# A nanobody against a bacterial beta/gamma crystallin Greek key protein

The surface our nanobody covers is a patch of strands and loops, rich in valine and leucine, on a bacterial beta/gamma crystallin 'Greek key' domain-containing protein.

Here is the target: MKSKTTAFAIGAALALGIGANANAGTHTMFPVTINDPAMFADGDVSFVHNTPDVVQILYCESQGTSARCVARNLGLLVRSCSTANPAHLAAIHSIGTDSYVRFSWNAAGQCTLVIVRNGSLTVPKA

And here is the starting binder: QVQLVEYGGGSVQAGGYLRLSCVASGSISSFFLVGWYRQAPGKERELVASISKKGRQIYADSVKGRFTISRDNAKNTVYLQMNSLKPEDTAVYYCAALRSYFDLDAYWGQGTQVTVSS

Co-folded model of the target and the binder:
């Protein structure tokens, strides 16, 4: 059984790490989400790496002056985008093991937005 | 190249049962993961159950305790036993096989309709 029903027993550990009633902290464990109507995908890299399903993928691969971001969700849906935009590349080059990553695309398969969040909210508890 | 064919779909009343079979045209024993997915009209395709090469089974919460996945590698076949069916289980059920973690695309069957009437 997944520990959904034991979340309250684990909640004390989350409260110790995030503080009581830390609304933003309870969402630092994002699996891969693909939102086709809004044309974006996102997730927390470290959390995605550790999901029990073993199929979710989230990465961006850079060749220096170009890059491609890829997401595969639990349902095996795959979405990707490519970019040569220097602003996107700067964000992609900042991705680390504990990053939150979000990318958006247009109908041509080009990235239109890349967001990388590095900070205390995405770092796993020691 | 692997082709997947689903069998066993159909119509059943709520509380009933069905057994789906997915027959592969070649060996799938070395595949990273095989499984069942479903898609209802207007909804995203979702995991139903999967089984890895090493035997790890994963179930969607909505089917846990009612559905059982199994595989017979000698017959290149994956099964889904569906018990205590509910109208919410109505969907096209797809068999999928992912050769390796790093291959982005899975092989998919054509799907089989399961309809559960109340």
């Amino acid at each position: 059984m997944k520990s959904k029903t034991t979340a309250f027993a684990i909640g004390a550990a989350l409260a110790l790490g995030i503080g009581a009633n830390a609304n933003a902290g309870t969402h630092t464990m994002f699996p891969v989400t693909i939102n086709d109507p809004a044309m974006f995908a996102d997730g927390d890299v470290s959390f995605v790496h550790n999901t029990p399903d073993v199929v979710q993928i989230l990465y961006c691969e850079s060749q220096g002056t170009s890059a491609r971001c890829v997401a595969r969700n639990l349902g095996l849906l795959v979405r990707s985008c490519s970019t040569a935009n220097p602003a996107h590349l700067a964000a992609i080059h900042s991705i680390g093991t504990d990053s939150y990553v979000r990318f958006s695309w247009n109908a041509a398969g080009q990235c239109t937005l890349v967001i990388v969040r590095n900070g205390s909210l995405t770092v796993p508890k020691a | 190249q692997v082709q997947l064919v689903e069998y066993g779909g159909g119509s059943v009343q709520a509380g009933g049962y069905l057994r789906l079979s997915c027959v592969a045209s070649g060996s799938i024993s070395s595949f990273f993961l095989v499984g069942w997915y479903r898609q209802a009209p207007g909804k995203e395709r979702e995991l139903v159950a999967s089984i890895s090469k090493k035997g790890r089974q994963i179930y969607a919460d909505s089917v846990k305790g009612r559905f059982t996945i199994s595989r017979d590698n000698a017959k290149n076949t994956v099964y889904l036993q569906m018990n205590s069916l509910k109208p919410e289980d109505t969907a096209v059920y797809y068999c999928a096989a992912l050769r390796s973690y790093f291959d982005l695309d899975a092989y998919w069957g054509q799907g089989t309709q399961v309809t559960v009437s109340s």

Numbering runs sequentially along each chain, with no antibody scheme. Every structure and outcome we discuss is computed rather than measured. We compare each variant with the baseline, the best design up to that point.

## Ile58 to Trp, Asp103 to Leu

With Ile58 to Trp and Asp103 to Leu on the binder, predicted binding goes down. In CDR2, tryptophan covers the target's Pro52 and Asp53 as isoleucine does, and CDR3 position 103 keeps its backbone hydrogen bond to target Arg72. Other contacts shift both ways, leaving no clear explanation.

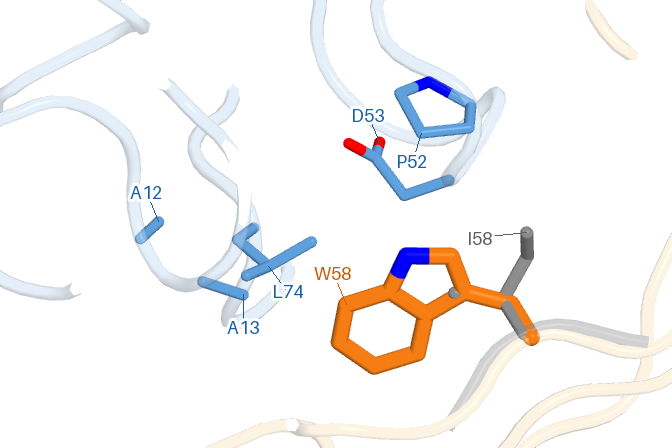
Ile58 to Trp near target Pro52 and Asp53, with the old side chain gray, the new orange and target residues blue. Each close-up shows one of several predicted models, with close polar atoms joined by dashes; the discussion ignores those that don't recur across predictions.

## Leu104 to Ala, Asp105 to Gly

Leu104 to Ala and Asp105 to Gly probably leave the binder holding far less tightly, and no reliable pose emerges. In CDR3, Leu104 rests on the target's Val70 and Val78, while Asp105 only grazes Val78. Alanine presumably covers less, and glycine may loosen the loop.

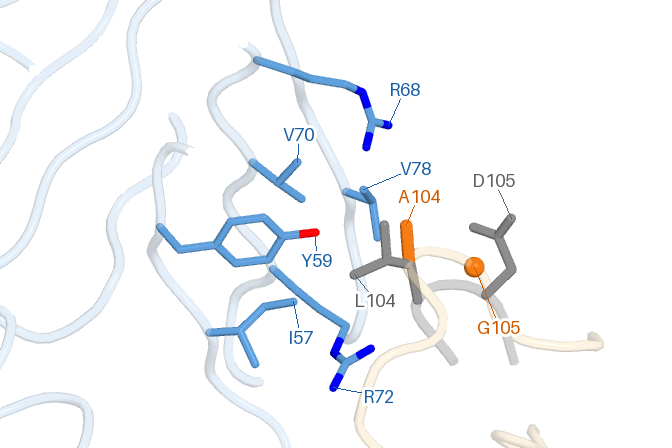
Leu104 to Ala and Asp105 to Gly, with target Val70, Arg72 and Val78.

## Arg56 to Lys, Leu98 to Asn

The expected effect of Arg56 to Lys and Leu98 to Asn on affinity is detrimental. Lysine preserves CDR2's hydrogen bond to the target's Pro52 backbone. In CDR3, asparagine trades leucine's contact with target Arg72 for Leu76, a greasy neighbour that may suit an amide poorly.

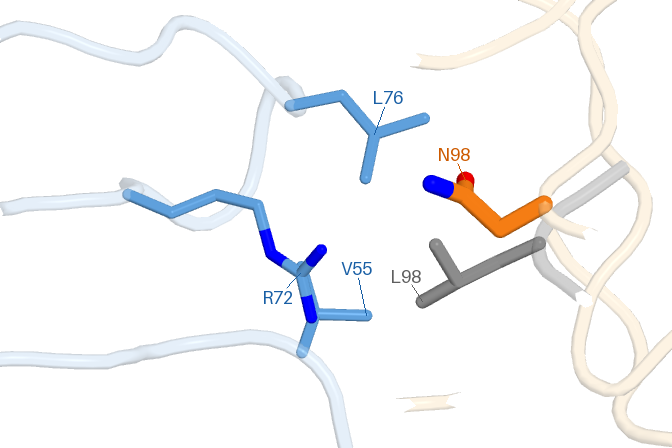
Leu98 to Asn, with target Val55, Arg72 and Leu76.

## Leu98 to Asp, Asp103 to Gln

Applied to the baseline, Leu98 to Asp and Asp103 to Gln strongly disfavor predicted binding, and the pose is uncertain. Both original residues touch the target's Arg72. Aspartate might seem a natural partner for arginine, but leucine's nonpolar surface may matter more.

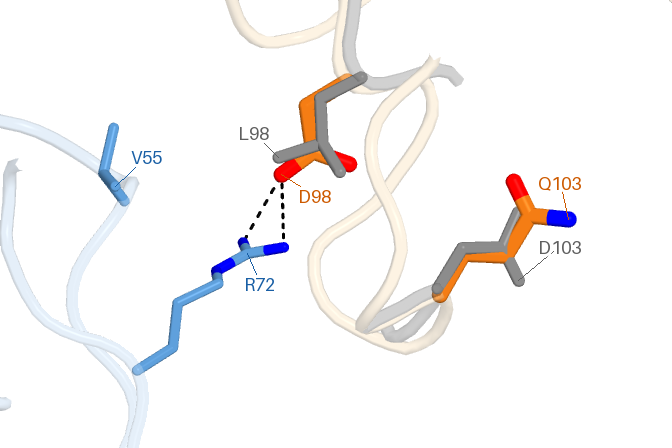
Leu98 to Asp and Asp103 to Gln, with target Val55 and Arg72.

## Tyr101 to Glu, Leu104 to Asn

Computationally, the binder carrying Tyr101 to Glu and Leu104 to Asn compares unfavorably with the baseline. CDR3's Tyr101 lies against target Val54, Val55 and Ile57 and hydrogen bonds to the Gln56 backbone; glutamate merely brushes Arg72. Asn104 gains a hydrogen bond to target Tyr59 but abandons Val70 and Val78. Lost hydrophobic contact likely outweighs the gains.

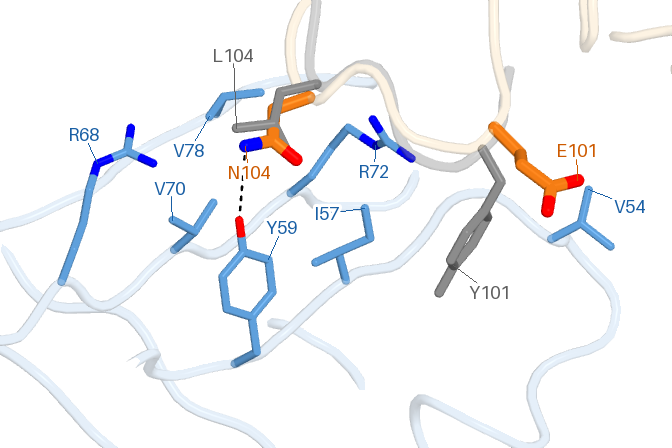
Tyr101 to Glu and Leu104 to Asn, with target Val54, Ile57, Tyr59, Val70 and Val78.

## Tyr101 to Arg, Ala106 to Arg

For Tyr101 to Arg and Ala106 to Arg, the predicted verdict is very unfavorable, with no dependable pose. In CDR3, Ala106 just reaches the target's Leu76. Replacing it and the tyrosine ring with positive charges plausibly clashes with a hydrophobic patch already carrying Arg72.

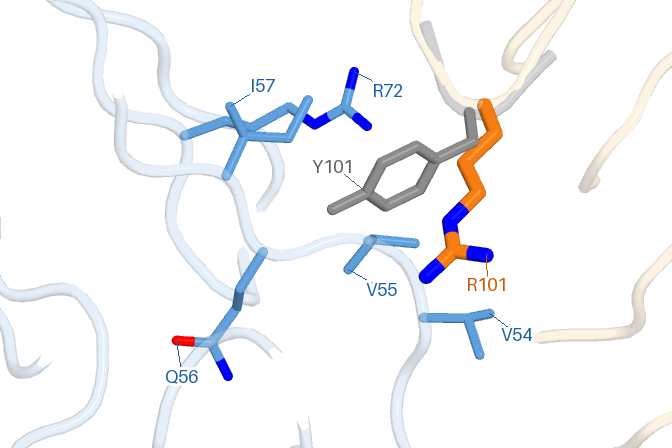
Tyr101 to Arg, with target Val54, Val55, Ile57 and Arg72.

## Phe31 to Leu, Phe32 to Tyr

Phe31 to Leu and Phe32 to Tyr, both in CDR1, send predicted binding up. Position 31 makes no lasting contact either way. Tyr32 keeps phenylalanine's packing on target Val54 and adds a hydrogen bond to its backbone. Meanwhile, the binder's Leu98 gains target Val55 and Leu76, and Ala106 settles onto Leu76. These additions may explain the gain, and the pair becomes our baseline.

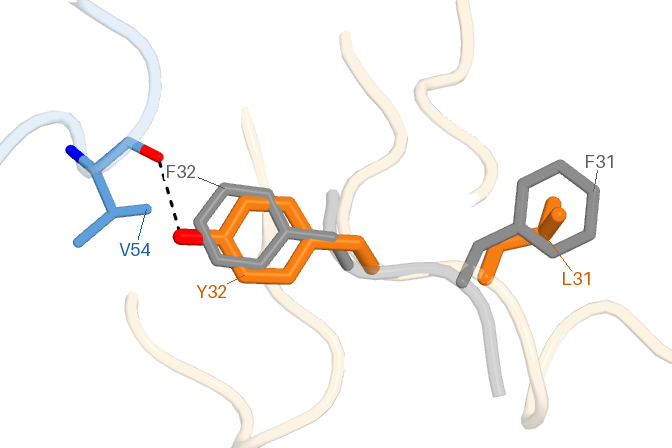
Phe31 to Leu and Phe32 to Tyr, with target Val54.

## Leu33 to Tyr, Ala106 to Ser

Leu33 to Tyr and Ala106 to Ser probably tighten binding. In CDR1, leucine touches only target Val55, whereas the larger tyrosine spans Val55 and Leu76. Serine stays on Leu76, and the binder's framework Tyr37 gains a hydrogen bond to the target's Leu74 backbone. That seems to outweigh binder Ile58 losing target Asp53 and Leu104 losing its backbone bond to Arg72. Both mutations join the baseline.

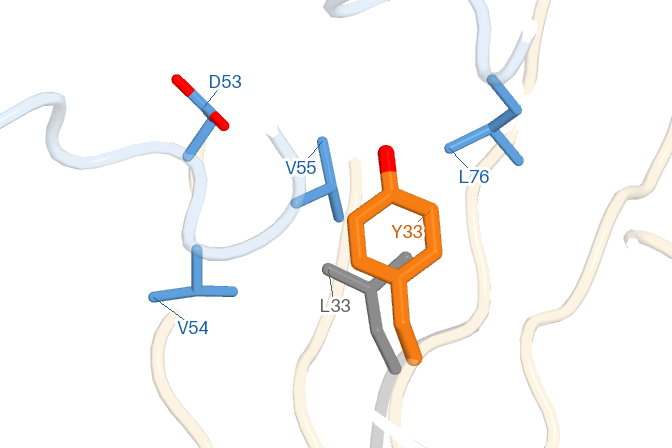
Leu33 to Tyr, with target Val55 and Leu76.

## Tyr33 to Lys, Arg56 to Asn

The expected effect of Tyr33 to Lys and Arg56 to Asn is harmful to affinity. Lysine keeps target Val55 and bonds to the Asp53 backbone, but gives up Leu76. Asparagine, perhaps too short, loses the bond to target Pro52, and binder Tyr37 loses its hydrogen bond too. We keep the baseline.

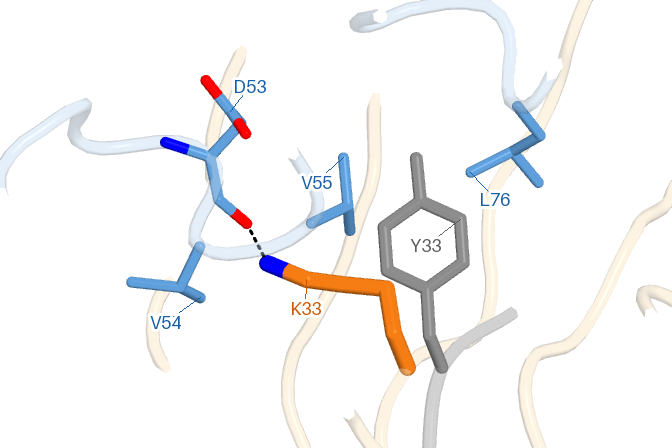
Tyr33 to Lys, with target Asp53, Val55 and Leu76.

## Leu98 to Glu, Ser106 to Asp

Leu98 to Glu and Ser106 to Asp weigh heavily against predicted binding, leaving the pose unresolved. Both baseline residues touch the target's Leu76, and Leu98 also meets Val55 and Arg72. Burying two carboxylates there is probably costly.

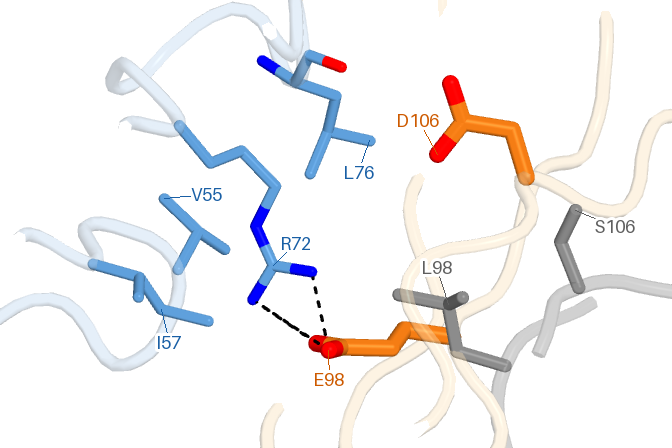
Leu98 to Glu and Ser106 to Asp, with target Val55, Arg72 and Leu76.

## Arg56 to Ala, Leu98 to Gln

Computationally, the binder with Arg56 to Ala and Leu98 to Gln falls far below the baseline. Alanine loses the bond to target Pro52. Glutamine keeps Leu76 and hydrogen bonds to Arg72 but leaves Val55, while binder Tyr101 loses its bond to target Gln56. The new polar contact apparently cannot compensate.

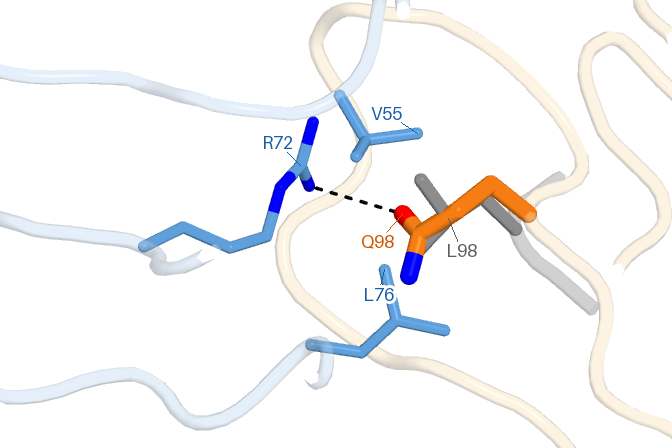
Leu98 to Gln, with target Val55, Arg72 and Leu76.

## Tyr32 to His, Ser106 to Arg

For Tyr32 to His and Ser106 to Arg, the prediction is unfavorable. Histidine retains tyrosine's packing and hydrogen bond at target Val54. Arginine keeps Leu76, bonds to its backbone and reaches Val78. Contacts grow, so they do not explain this result.

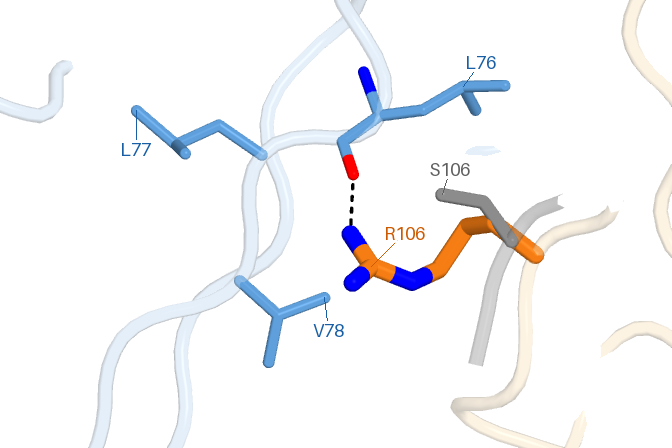
Ser106 to Arg, with target Leu76, Leu77 and Val78.

## Tyr32 to Trp, Leu98 to Phe

With Tyr32 to Trp and Leu98 to Phe, predicted binding drops sharply. Tryptophan still engages target Val54, and phenylalanine still meets Val55, Arg72 and Leu76. Unchanged partners offer no explanation, though the larger rings may fit poorly.

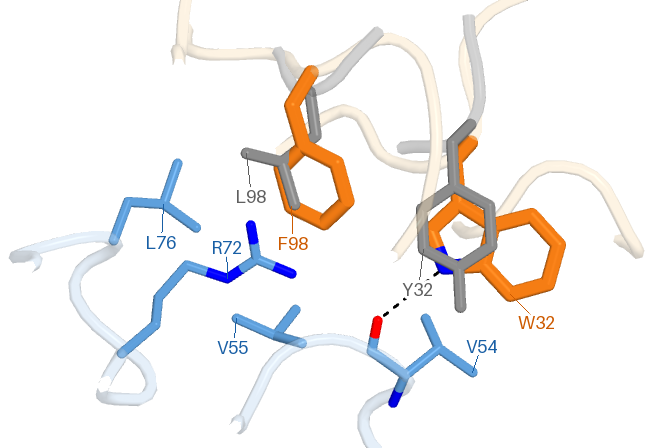
Tyr32 to Trp and Leu98 to Phe, with target Val54, Val55, Arg72 and Leu76.

## Tyr101 to His, Ser106 to Val

Tyr101 to His and Ser106 to Val probably weaken binding. Histidine keeps the backbone bond to target Arg72 but loses Val54, Ile57 and the Gln56 hydrogen bond, suggesting it lacks tyrosine's reach. Valine touches Leu76 as serine does, while binder Leu104 slips off target Val78.

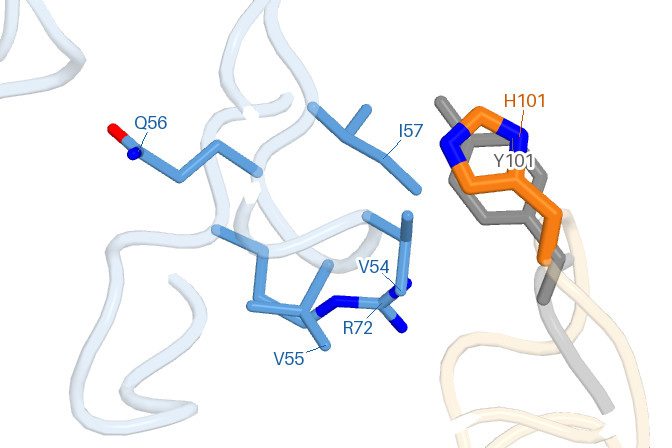
Tyr101 to His, with target Val54, Gln56, Ile57 and Arg72.

## Tyr33 to Ser, Tyr101 to Phe

The expected effect of Tyr33 to Ser and Tyr101 to Phe on affinity is severely detrimental. Serine loses target Leu76 and scarcely reaches Val55. Phenylalanine keeps Ile57 and swaps Val54 for Val55 but, lacking a hydroxyl, drops the Gln56 bond. Binder Tyr37's hydrogen bond also goes. Either mutation could be responsible.

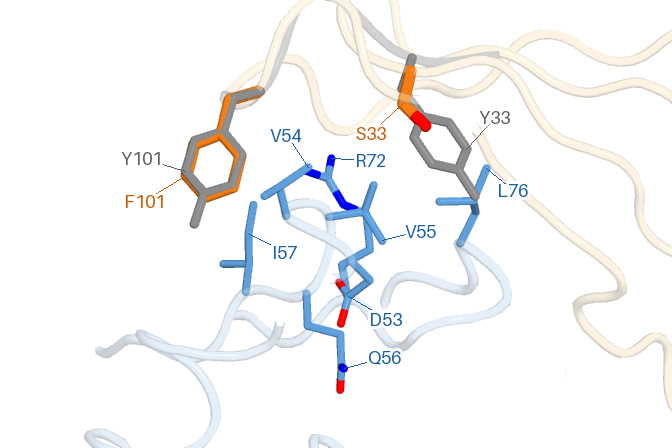
Tyr33 to Ser and Tyr101 to Phe, with target Val55, Gln56, Ile57 and Leu76.

## Leu98 to Glu, Asp103 to Asn

Leu98 to Glu and Asp103 to Asn strongly disfavor modelled binding, and no trustworthy pose appears. Asparagine could in principle keep the backbone bond to target Arg72, so suspicion falls on the charge replacing leucine beside Val55 and Leu76.

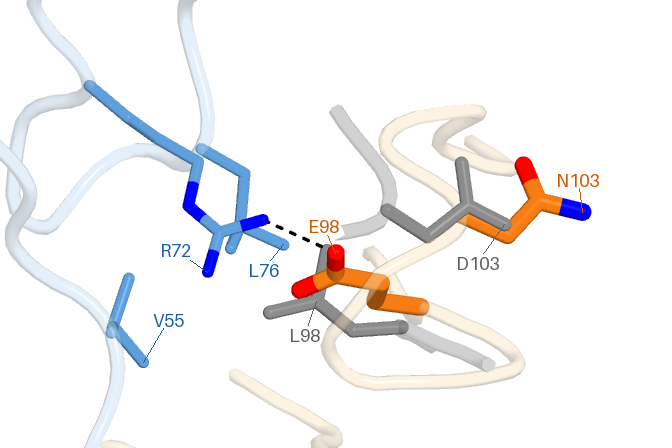
Leu98 to Glu and Asp103 to Asn, with target Val55, Arg72 and Leu76.

## What this target wants

Our best design carries Phe31 to Leu, Phe32 to Tyr, Leu33 to Tyr and Ala106 to Ser. It is predicted to bind better than the start, with moderate confidence in the interface.

Its sequence is: QVQLVEYGGGSVQAGGYLRLSCVASGSISSLYYVGWYRQAPGKERELVASISKKGRQIYADSVKGRFTISRDNAKNTVYLQMNSLKPEDTAVYYCAALRSYFDLDSYWGQGTQVTVSS

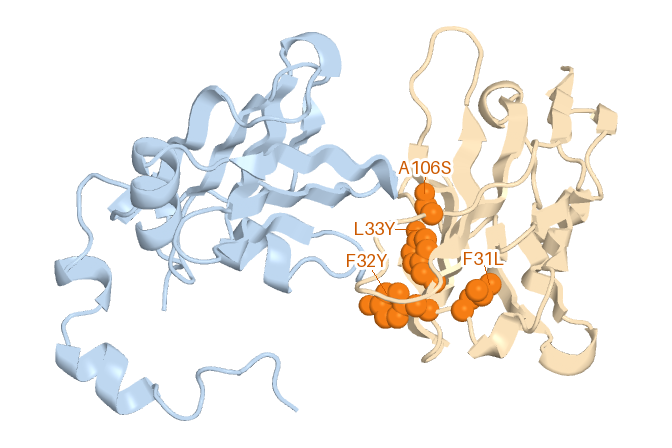
The final complex, target pale blue and binder pale orange, with mutated side chains as orange spheres.

Because mutations come in pairs, each position's role is an inference. The predictions favor binder tyrosines at 32, 33 and 101, covering the target's Val54, Val55, Ile57 and Leu76, with 32 and 101 also bonding to its backbone. They favor leucine at 98, against target Val55, Arg72 and Leu76, and at 104, against Val70 and Val78.

Around this core, they favor keeping the binder's Arg56 and Ile58 at target Pro52, Asp103 at Arg72, a small residue at 106, and framework Tyr37, Leu47 and Trp108 along target Leu74 to Leu76. They argue against charged, polar or bulkier replacements for Leu98, against shrinking Tyr33 or Leu104, and against trading hydrophobic coverage for an extra hydrogen bond.